Q: The target is a putative quinol monooxygenase from Robiginitalea, possibly just one domain of it.

Target sequence: MKQLDATARFRIKPGQMEPFKKIAAQMIAAVQEKELGAGCLRYDWFYNEELSECLVREIYRDSAAVLQHMENVGPMLGQLLTISELSLQACGTPSEELKKASEGMAITYYHFEAGA

Starting antibody Fv, heavy (HC) and light (LC) chains, each numbered sequentially: VH: DVQLQESGPSLVKPSQTLSLTCSVTGDSIIIFFWSWIRKFPGNRLEYMGYVHKDGSTIYNPSLKSRISITRDTSKNQYYLDLNSVTTEDTATYYCANLFAAYWGQGTLVTVSA VL: DIVLTQSPATLSVTPGNSVSLSCRASQSISNYLHWYQQKSHESPRLLIKAASQRLSGIPSRFSGSGSGTDFTLSINSVETEDFGMYFCQQFTILPFTFGGGTKLEIK

Computed backbone of the complex, before any changes:
Amino acid sequence: MKQLDATARFRIKPGQMEPFKKIAAQMIAAVQEKELGAGCLRYDWFYNEELSECLVREIYRDSAAVLQHMENVGPMLGQLLTISELSLQACGTPSEELKKASEGMAITYYHFEAGA
Amino acid sequence: DVQLQESGPSLVKPSQTLSLTCSVTGDSIIIFFWSWIRKFPGNRLEYMGYVHKDGSTIYNPSLKSRISITRDTSKNQYYLDLNSVTTEDTATYYCANLFAAYWGQGTLVTVSA
Amino acid sequence: DIVLTQSPATLSVTPGNSVSLSCRASQSISNYLHWYQQKSHESPRLLIKAASQRLSGIPSRFSGSGSGTDFTLSINSVETEDFGMYFCQQFTILPFTFGGGTKLEIK
Repeated sequence: MKQLDATARFRIKPGQMEPFKKIAAQMIAAVQEKELGAGCLRYDWFYNEELSECLVREIYRDSAAVLQHMENVGPMLGQLLTISELSLQACGTPSEELKKASEGMAITYYHFEAGA
Repeated sequence: DVQLQESGPSLVKPSQTLSLTCSVTGDSIIIFFWSWIRKFPGNRLEYMGYVHKDGSTIYNPSLKSRISITRDTSKNQYYLDLNSVTTEDTATYYCANLFAAYWGQGTLVTVSA
Repeated sequence: DIVLTQSPATLSVTPGNSVSLSCRASQSISNYLHWYQQKSHESPRLLIKAASQRLSGIPSRFSGSGSGTDFTLSINSVETEDFGMYFCQQFTILPFTFGGGTKLEIK
């Protein structure tokens, strides 16, 4: 399966919710400009303020689209990593290039078995 | 495979700028972040910071404004400049990717008069 | 910054025996911890990513466990090539930080 469906979870440091949302808005704008409707099929940001958490629901056409996304938003992701913790779960089969690019990240890949 | 190799002077005088180059070969097109990490005598490791392929950087606050990490994507090289060094900057310097899954072989830099 | 405390600082072992190395974080880092081996005159080598995920090519005698603040690297039946330094590293938040290391040496 070439499509990759990912969920990113951010645990935001105390007092950093507003700075986090400002950077998130920049990332959303960058995806809207360069990726949405092409390689990126979904890019939705969900917050739980009581837990100081954010989930990002992402769908990419293929691994090359994920690599383009990493390049496009990488600087802003670096900024988020100074004020939050990140983990990723991805459904689909990454290319060898994507596995290398994500080596060392807290990412778990799940392969497709069955669906409705 | 990705291969990383540090190069530069092995001896630098106090108050000068320490300048190192990391040369990247292999599958470097898929690596978007390149980091510098140093190991002091006594085995303490310090993550110094990174440069992204587009030139943006994040630095360890412990290095304040002394550090500059830059890149030349046409040469697949990235660079460390550490200003105003003291003997306390004596360390083995490594280049690595962001999450440190790939490391160079390291280069020892000694700061002494 | 997140402080990682490794213990013991030095661990003497006879080859064939098993050992456990400890890494404790100053705050929860979930499972976002790497274990590295560094032999004399070599660069660090990533052994275990994300607390428990052994990299391809790493012998099965190495295993990692733990989450939150307490993490363990276990080496079953230590071999002579295993002697050297072991470091843990957190990768939850920048700047990433390393433990002070455990030296594994022959008894």

A: Every structure and outcome here is a computed prediction, not a laboratory measurement.

Q: The first mutant changes LC serine 30 to aspartate, in CDR-L1. What does it do?

A: The starting design has no reliable pose, so Ser30 has no assignable contacts. The mutant ranks about the same and is just as uncertainly placed. The start remains the incumbent, the design to beat.

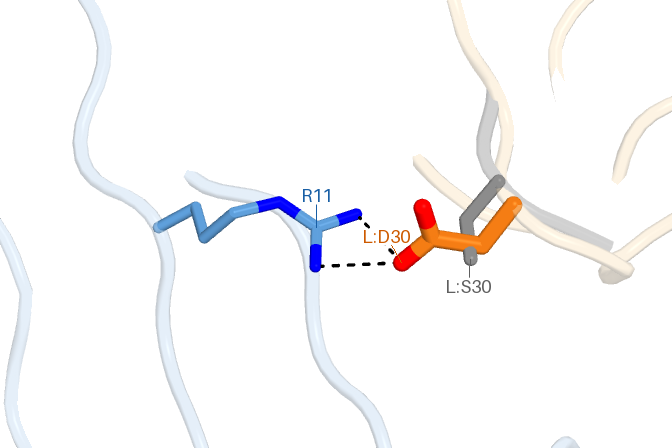
LC serine 30 to aspartate near target Arg11, with the old side chain gray, the new orange and the target blue. The close-ups each come from a single predicted structure, whose polar contacts are dashed; the text counts only contacts that most of the models share.

Q: What about HC tyrosine 50 to arginine, in CDR-H2?

A: Tyr50 has no known partner. Trading its ring for a flexible positive charge is predicted to impair binding, and no pose emerges to explain why.

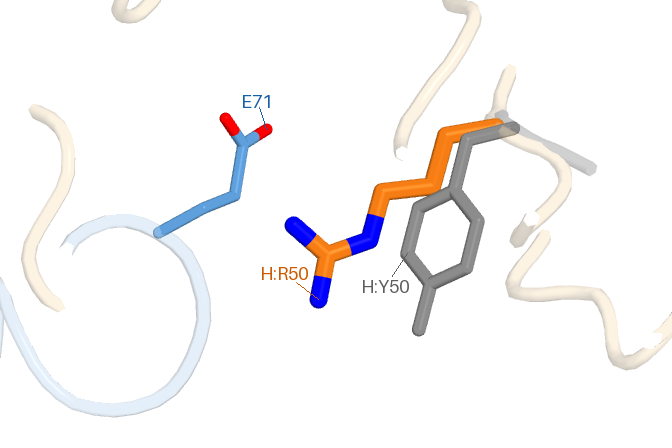
HC tyrosine 50 to arginine, superimposed, with target Glu71.

Q: And HC lysine 53 to tyrosine, HC phenylalanine 99 to asparagine and LC tyrosine 32 to valine together?

A: None of the old residues can be placed on the target. The mutant underperforms in silico, still without a dependable pose, and no single replacement can be blamed.

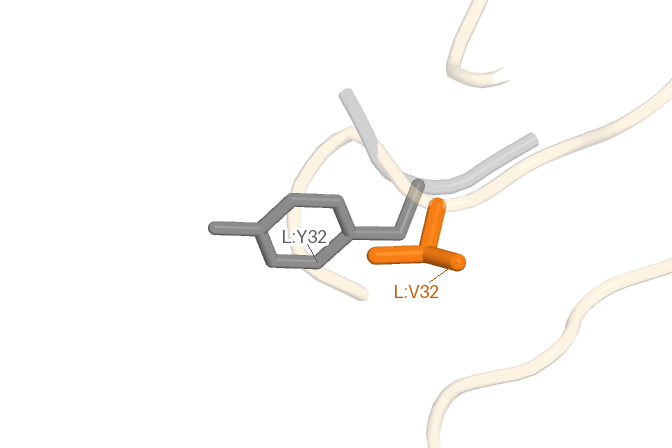
LC tyrosine 32 to valine, superimposed, with no target residue near enough to draw.

Q: HC isoleucine 58 to threonine, in CDR-H2?

A: Ile58's contacts are unknown, and the mutant ranks worse. Threonine is smaller and more polar, but with docking unresolved, any lost packing is conjecture.

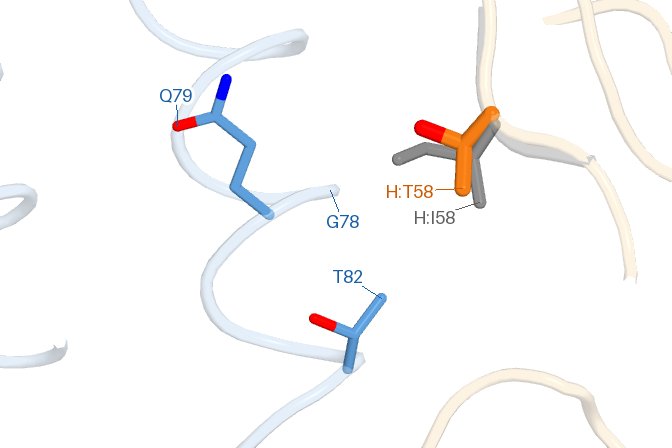
HC isoleucine 58 to threonine, with target Gly78, Gln79 and Thr82.

Q: How about HC histidine 52 to leucine, HC tyrosine 102 to phenylalanine and LC threonine 92 to valine?

A: These three polar side chains have no established partners. Making them all nonpolar is predicted to impair binding, and the pose stays uncertain.

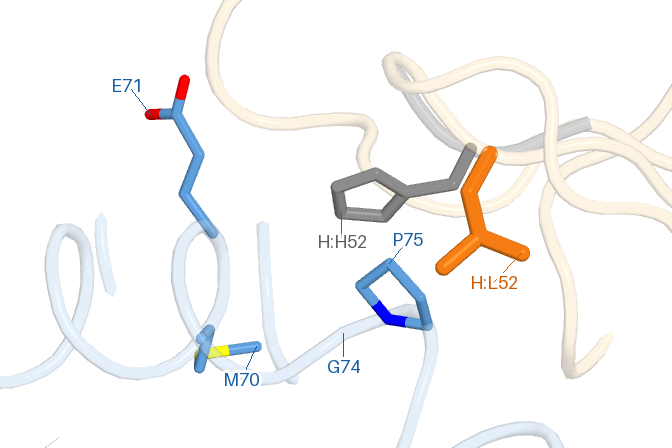
HC histidine 52 to leucine, with target Met70, Glu71, Gly74 and Pro75.

Q: What happens with HC tyrosine 102 to glutamate alone?

A: This CDR-H3 tyrosine has no assigned contacts, and the mutant underperforms in silico. The ring may be missed or the charge unwelcome, but there is no trustworthy pose to decide.

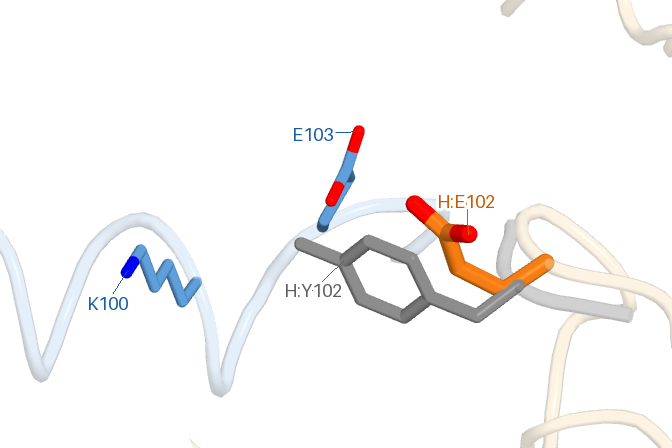
HC tyrosine 102 to glutamate, with target Lys100 and Glu103.

Q: Take HC phenylalanine 32 to glutamate, LC tyrosine 32 to arginine and LC isoleucine 93 to threonine.

A: What the originals touch is unresolved. The combination, which swaps two rings for charges, ranks worse and offers no credible pose to interpret.

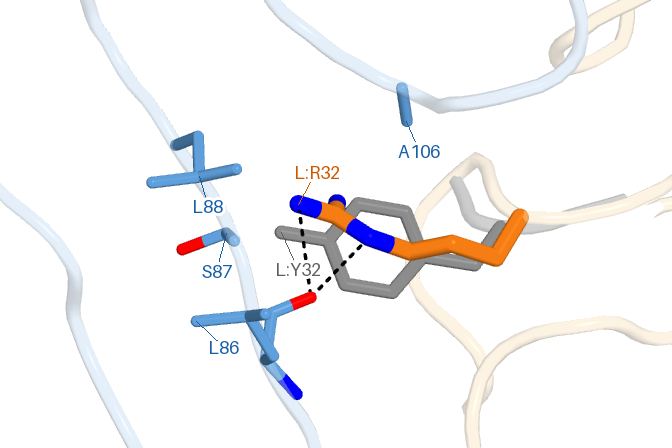
LC tyrosine 32 to arginine, with target Leu86, Ser87, Leu88 and Ala106.

Q: LC leucine 94 to glutamate, in CDR-L3?

A: Leu94 has no settled position against the target. Glutamate is predicted to impair binding. Burying a charge is generally costly, though the uncertain pose cannot show whether that applies.

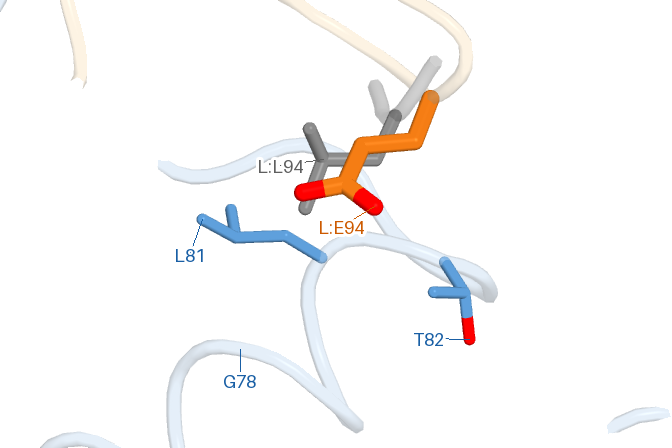
LC leucine 94 to glutamate, with target Gly78, Leu81 and Thr82.

Q: And HC phenylalanine 32 to leucine, HC aspartate 54 to glutamate and LC lysine 49 to phenylalanine?

A: Again, the old contacts are unknown. The trio underperforms in silico without settling into a pose, so the incumbent is still the starting design.

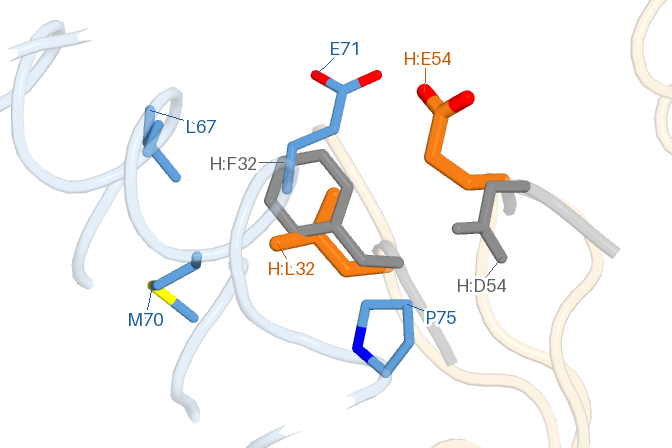
HC phenylalanine 32 to leucine and aspartate 54 to glutamate, with target Leu67, Met70, Glu71 and Pro75.

Q: What about LC tyrosine 32 to histidine, in CDR-L1?

A: Tyr32 has no assignable contacts. The modelled interface improves greatly, and this mutant becomes the incumbent. A confident pose appears, with His32 lying against target Glu85, Leu86 and Ala106 and hydrogen bonding to the Leu86 backbone. A compact ring with polar nitrogens plausibly fits this strand better than tyrosine. Valine and arginine offer no such ring, although both came with other replacements.

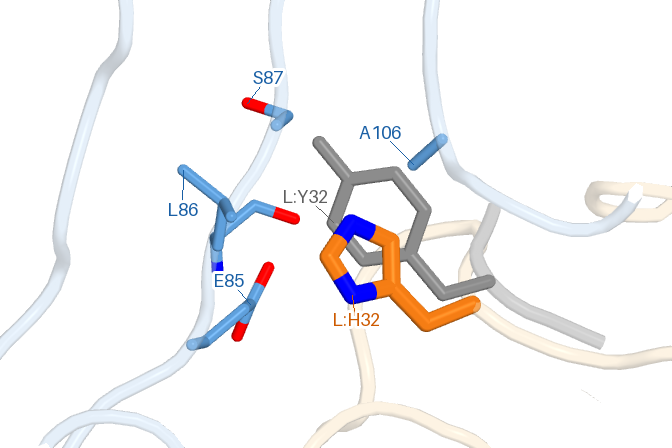
LC tyrosine 32 to histidine, with target Glu85, Leu86, Ser87 and Ala106.

Q: HC alanine 101, in CDR-H3, rests against target Glu103. What does changing it to glycine do?

A: The modelled interface deteriorates sharply. Gly101 hardly reaches Glu103. HC Asn97 gains a hydrogen bond to that residue's backbone, but LC Lys49 loses its salt bridge to it, and HC His52 and Tyr102 lose hydrogen bonds to the backbones of target Glu71 and Lys100. Glycine probably removes packing and loosens the loop. Alanine stays.

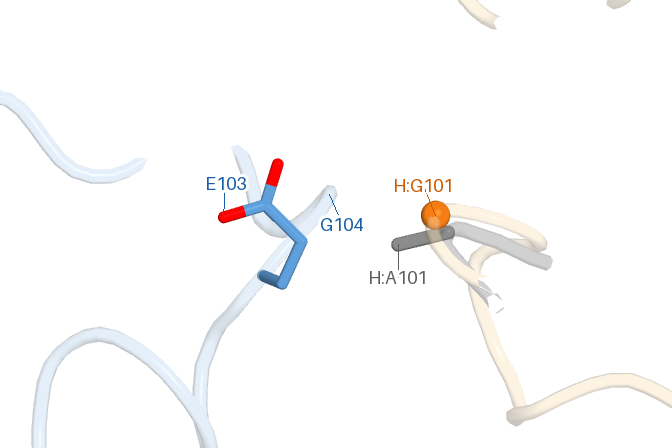
HC alanine 101 to glycine, with target Glu103 and Gly104.

Q: How do HC histidine 52 to lysine, LC serine 30 to lysine and LC phenylalanine 91 to alanine fare together?

A: His52 bonds to the target's Glu71 backbone and touches Gly74 and Pro75, Ser30 hydrogen bonds to target Arg11 and Glu85, and Phe91 covers target Ala106. The mutant ranks far worse and is dropped. The reliable pose vanishes, perhaps because three contact points change at once, but their effects cannot be separated.

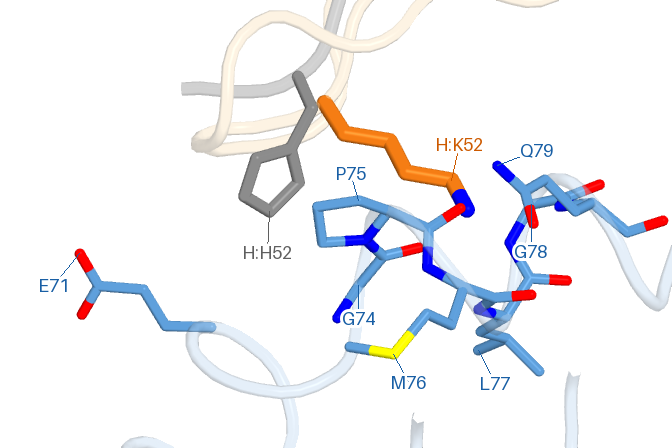
HC histidine 52 to lysine, superimposed, with target Glu71 and Gly74 through Gln79.

Q: Back at the residue touching target Glu103, what about HC alanine 101 to proline?

A: Predicted binding is essentially unchanged, so alanine stays. Proline still meets Glu103, and LC Lys49 gains a hydrogen bond to its backbone. HC Tyr102 loses its contacts with target Lys100 and Glu103, and LC His32 its bond to target Leu86. Both alanine and proline supply carbon and restrain the backbone, which may be what glycine lacks.

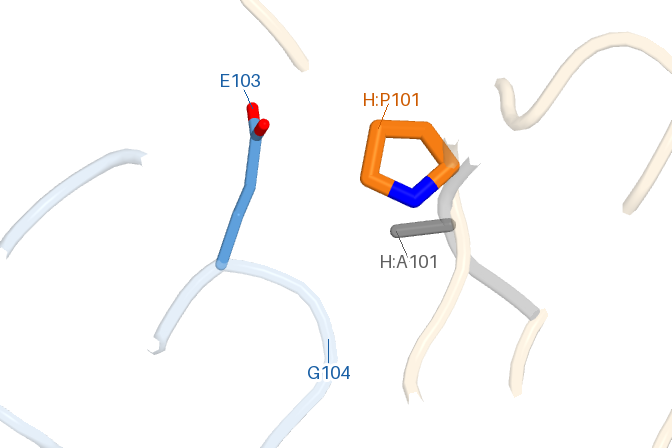
HC alanine 101 to proline, with target Glu103 and Gly104.

Q: LC threonine 92, in CDR-L3, hydrogen bonds to target Glu85. What if it becomes serine?

A: The mutant outperforms the incumbent in silico by a wide margin and takes its place. Ser92 keeps the hydrogen bond and also nestles against Glu85. Shedding the methyl may let the hydroxyl sit more comfortably, though that small contact change hardly explains so large a gain.

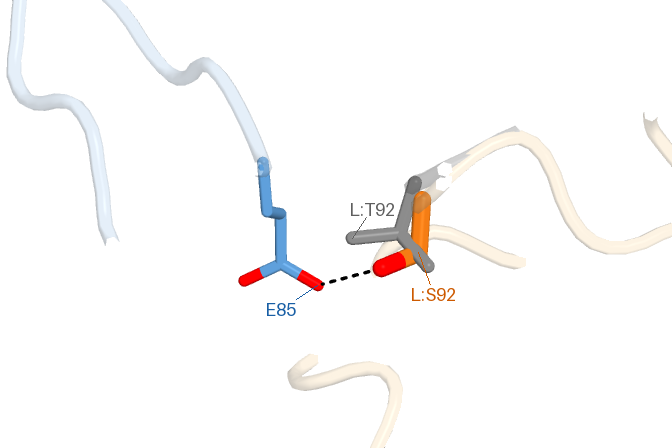
LC threonine 92 to serine, with target Glu85.

Q: And HC isoleucine 30 to proline, in CDR-H1?

A: Ile30 leans on target Glu97, Lys100 and Ala101. The mutant ranks about level and is not kept. Pro30 touches target Leu67 instead, HC Ile29 picks up target Lys100, and HC Ile58 loses target Gly78. The loop seems to exchange one set of contacts for a comparable one.

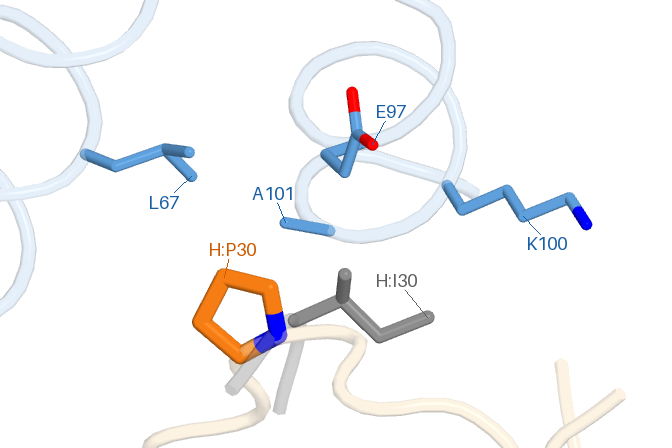
HC isoleucine 30 to proline, with target Leu67, Glu97, Lys100 and Ala101.

Q: What comes of LC histidine 34 to threonine?

A: His34 touches target Gly104 and hydrogen bonds to its backbone. The modelled interface deteriorates, so histidine stays. Thr34 makes no lasting contact, probably being too short. LC Lys49 shifts to target Gly104 and the Met105 backbone, giving up its Glu103 salt bridge. LC His32 also loses target Ala106, and HC Tyr102 its bond to target Lys100.

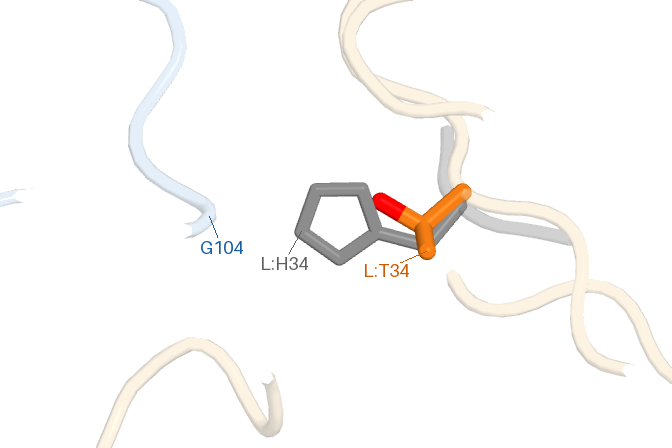
LC histidine 34 to threonine, with target Gly104.

Q: How about HC histidine 52 to phenylalanine, HC isoleucine 58 to phenylalanine and LC leucine 55 to methionine?

A: His52 bonds to the target's Glu71 backbone and touches Gly74 and Pro75, Ile58 contacts target Gly78 and Thr82, and Leu55 has no steady partner. The combination is predicted to improve binding and becomes the incumbent.

Phe52 gives up the hydrogen bond but lies across Glu71, Gly74 and Pro75. Phe58 touches only Thr82, and Met55 reaches target Glu103. HC Asn97 gains a bond to the Glu103 backbone, while HC Lys53 stops packing against Glu71. A flat ring may suit the helix surface that Gly74 leaves open, consistent with the mutants carrying leucine or lysine at HC 52 ranking worse. All were combinations, however, so no one replacement earns the credit.

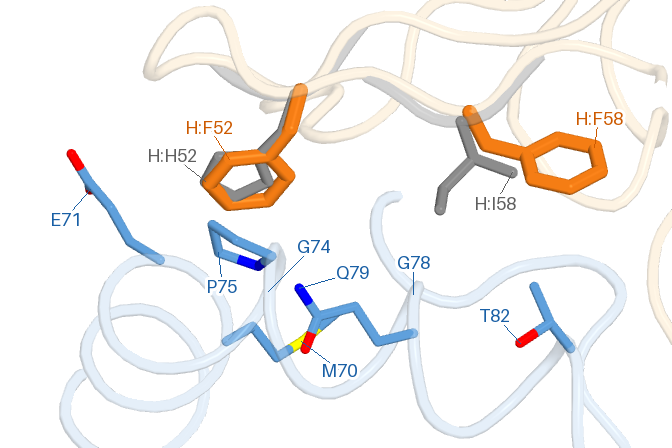
HC histidine 52 and isoleucine 58 to phenylalanine, with target Glu71, Gly74, Pro75, Gly78 and Thr82.

Q: Which design is best overall?

A: That last mutant, which ranks far better than the start and has a confidently predicted interface. It carries LC His32, Met55 and Ser92, with HC Phe52 and Phe58.

Its sequence: VH: DVQLQESGPSLVKPSQTLSLTCSVTGDSIIIFFWSWIRKFPGNRLEYMGYVFKDGSTFYNPSLKSRISITRDTSKNQYYLDLNSVTTEDTATYYCANLFAAYWGQGTLVTVSA VL: DIVLTQSPATLSVTPGNSVSLSCRASQSISNHLHWYQQKSHESPRLLIKAASQRMSGIPSRFSGSGSGTDFTLSINSVETEDFGMYFCQQFSILPFTFGGGTKLEIK

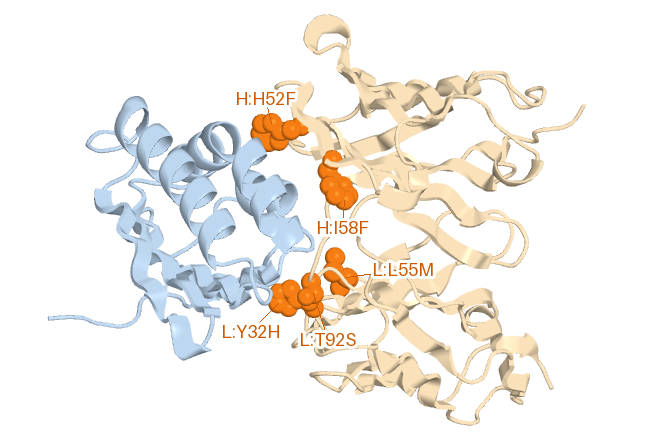
The final complex, target pale blue and binder pale orange, with side chains that differ from the start as orange spheres.

Q: What does this target want from a binder?

A: The predictions favor compact hydrogen-bonding side chains along the target's strand at Glu85 and Leu86. LC His32 and Ser92 are the best-supported choices, each a large gain alone, and LC Ser30 bridges target Arg11 and Glu85.

At the target loop from Glu103 to Ala106, they favor LC His34 reaching the backbone, LC Lys49 pairing with Glu103, and alanine or proline at HC 101. HC Phe99 and Tyr102 and LC Phe91 add aromatic packing.

Along the target's helical surface from Leu67 to Thr82, the model places nonpolar side chains: HC Phe32, Phe33, Phe52 and Phe58, and LC Leu94, with HC Lys53 forming a salt bridge to Glu71. Their individual contributions are less certain.

The predictions disfavor glycine at HC 101, threonine at LC 34, and the extra bulk of tyrosine at LC 32 or threonine at LC 92. With weaker structural support, they also argue against threonine at HC 58, arginine at HC 50, and glutamate at HC 102 or LC 94.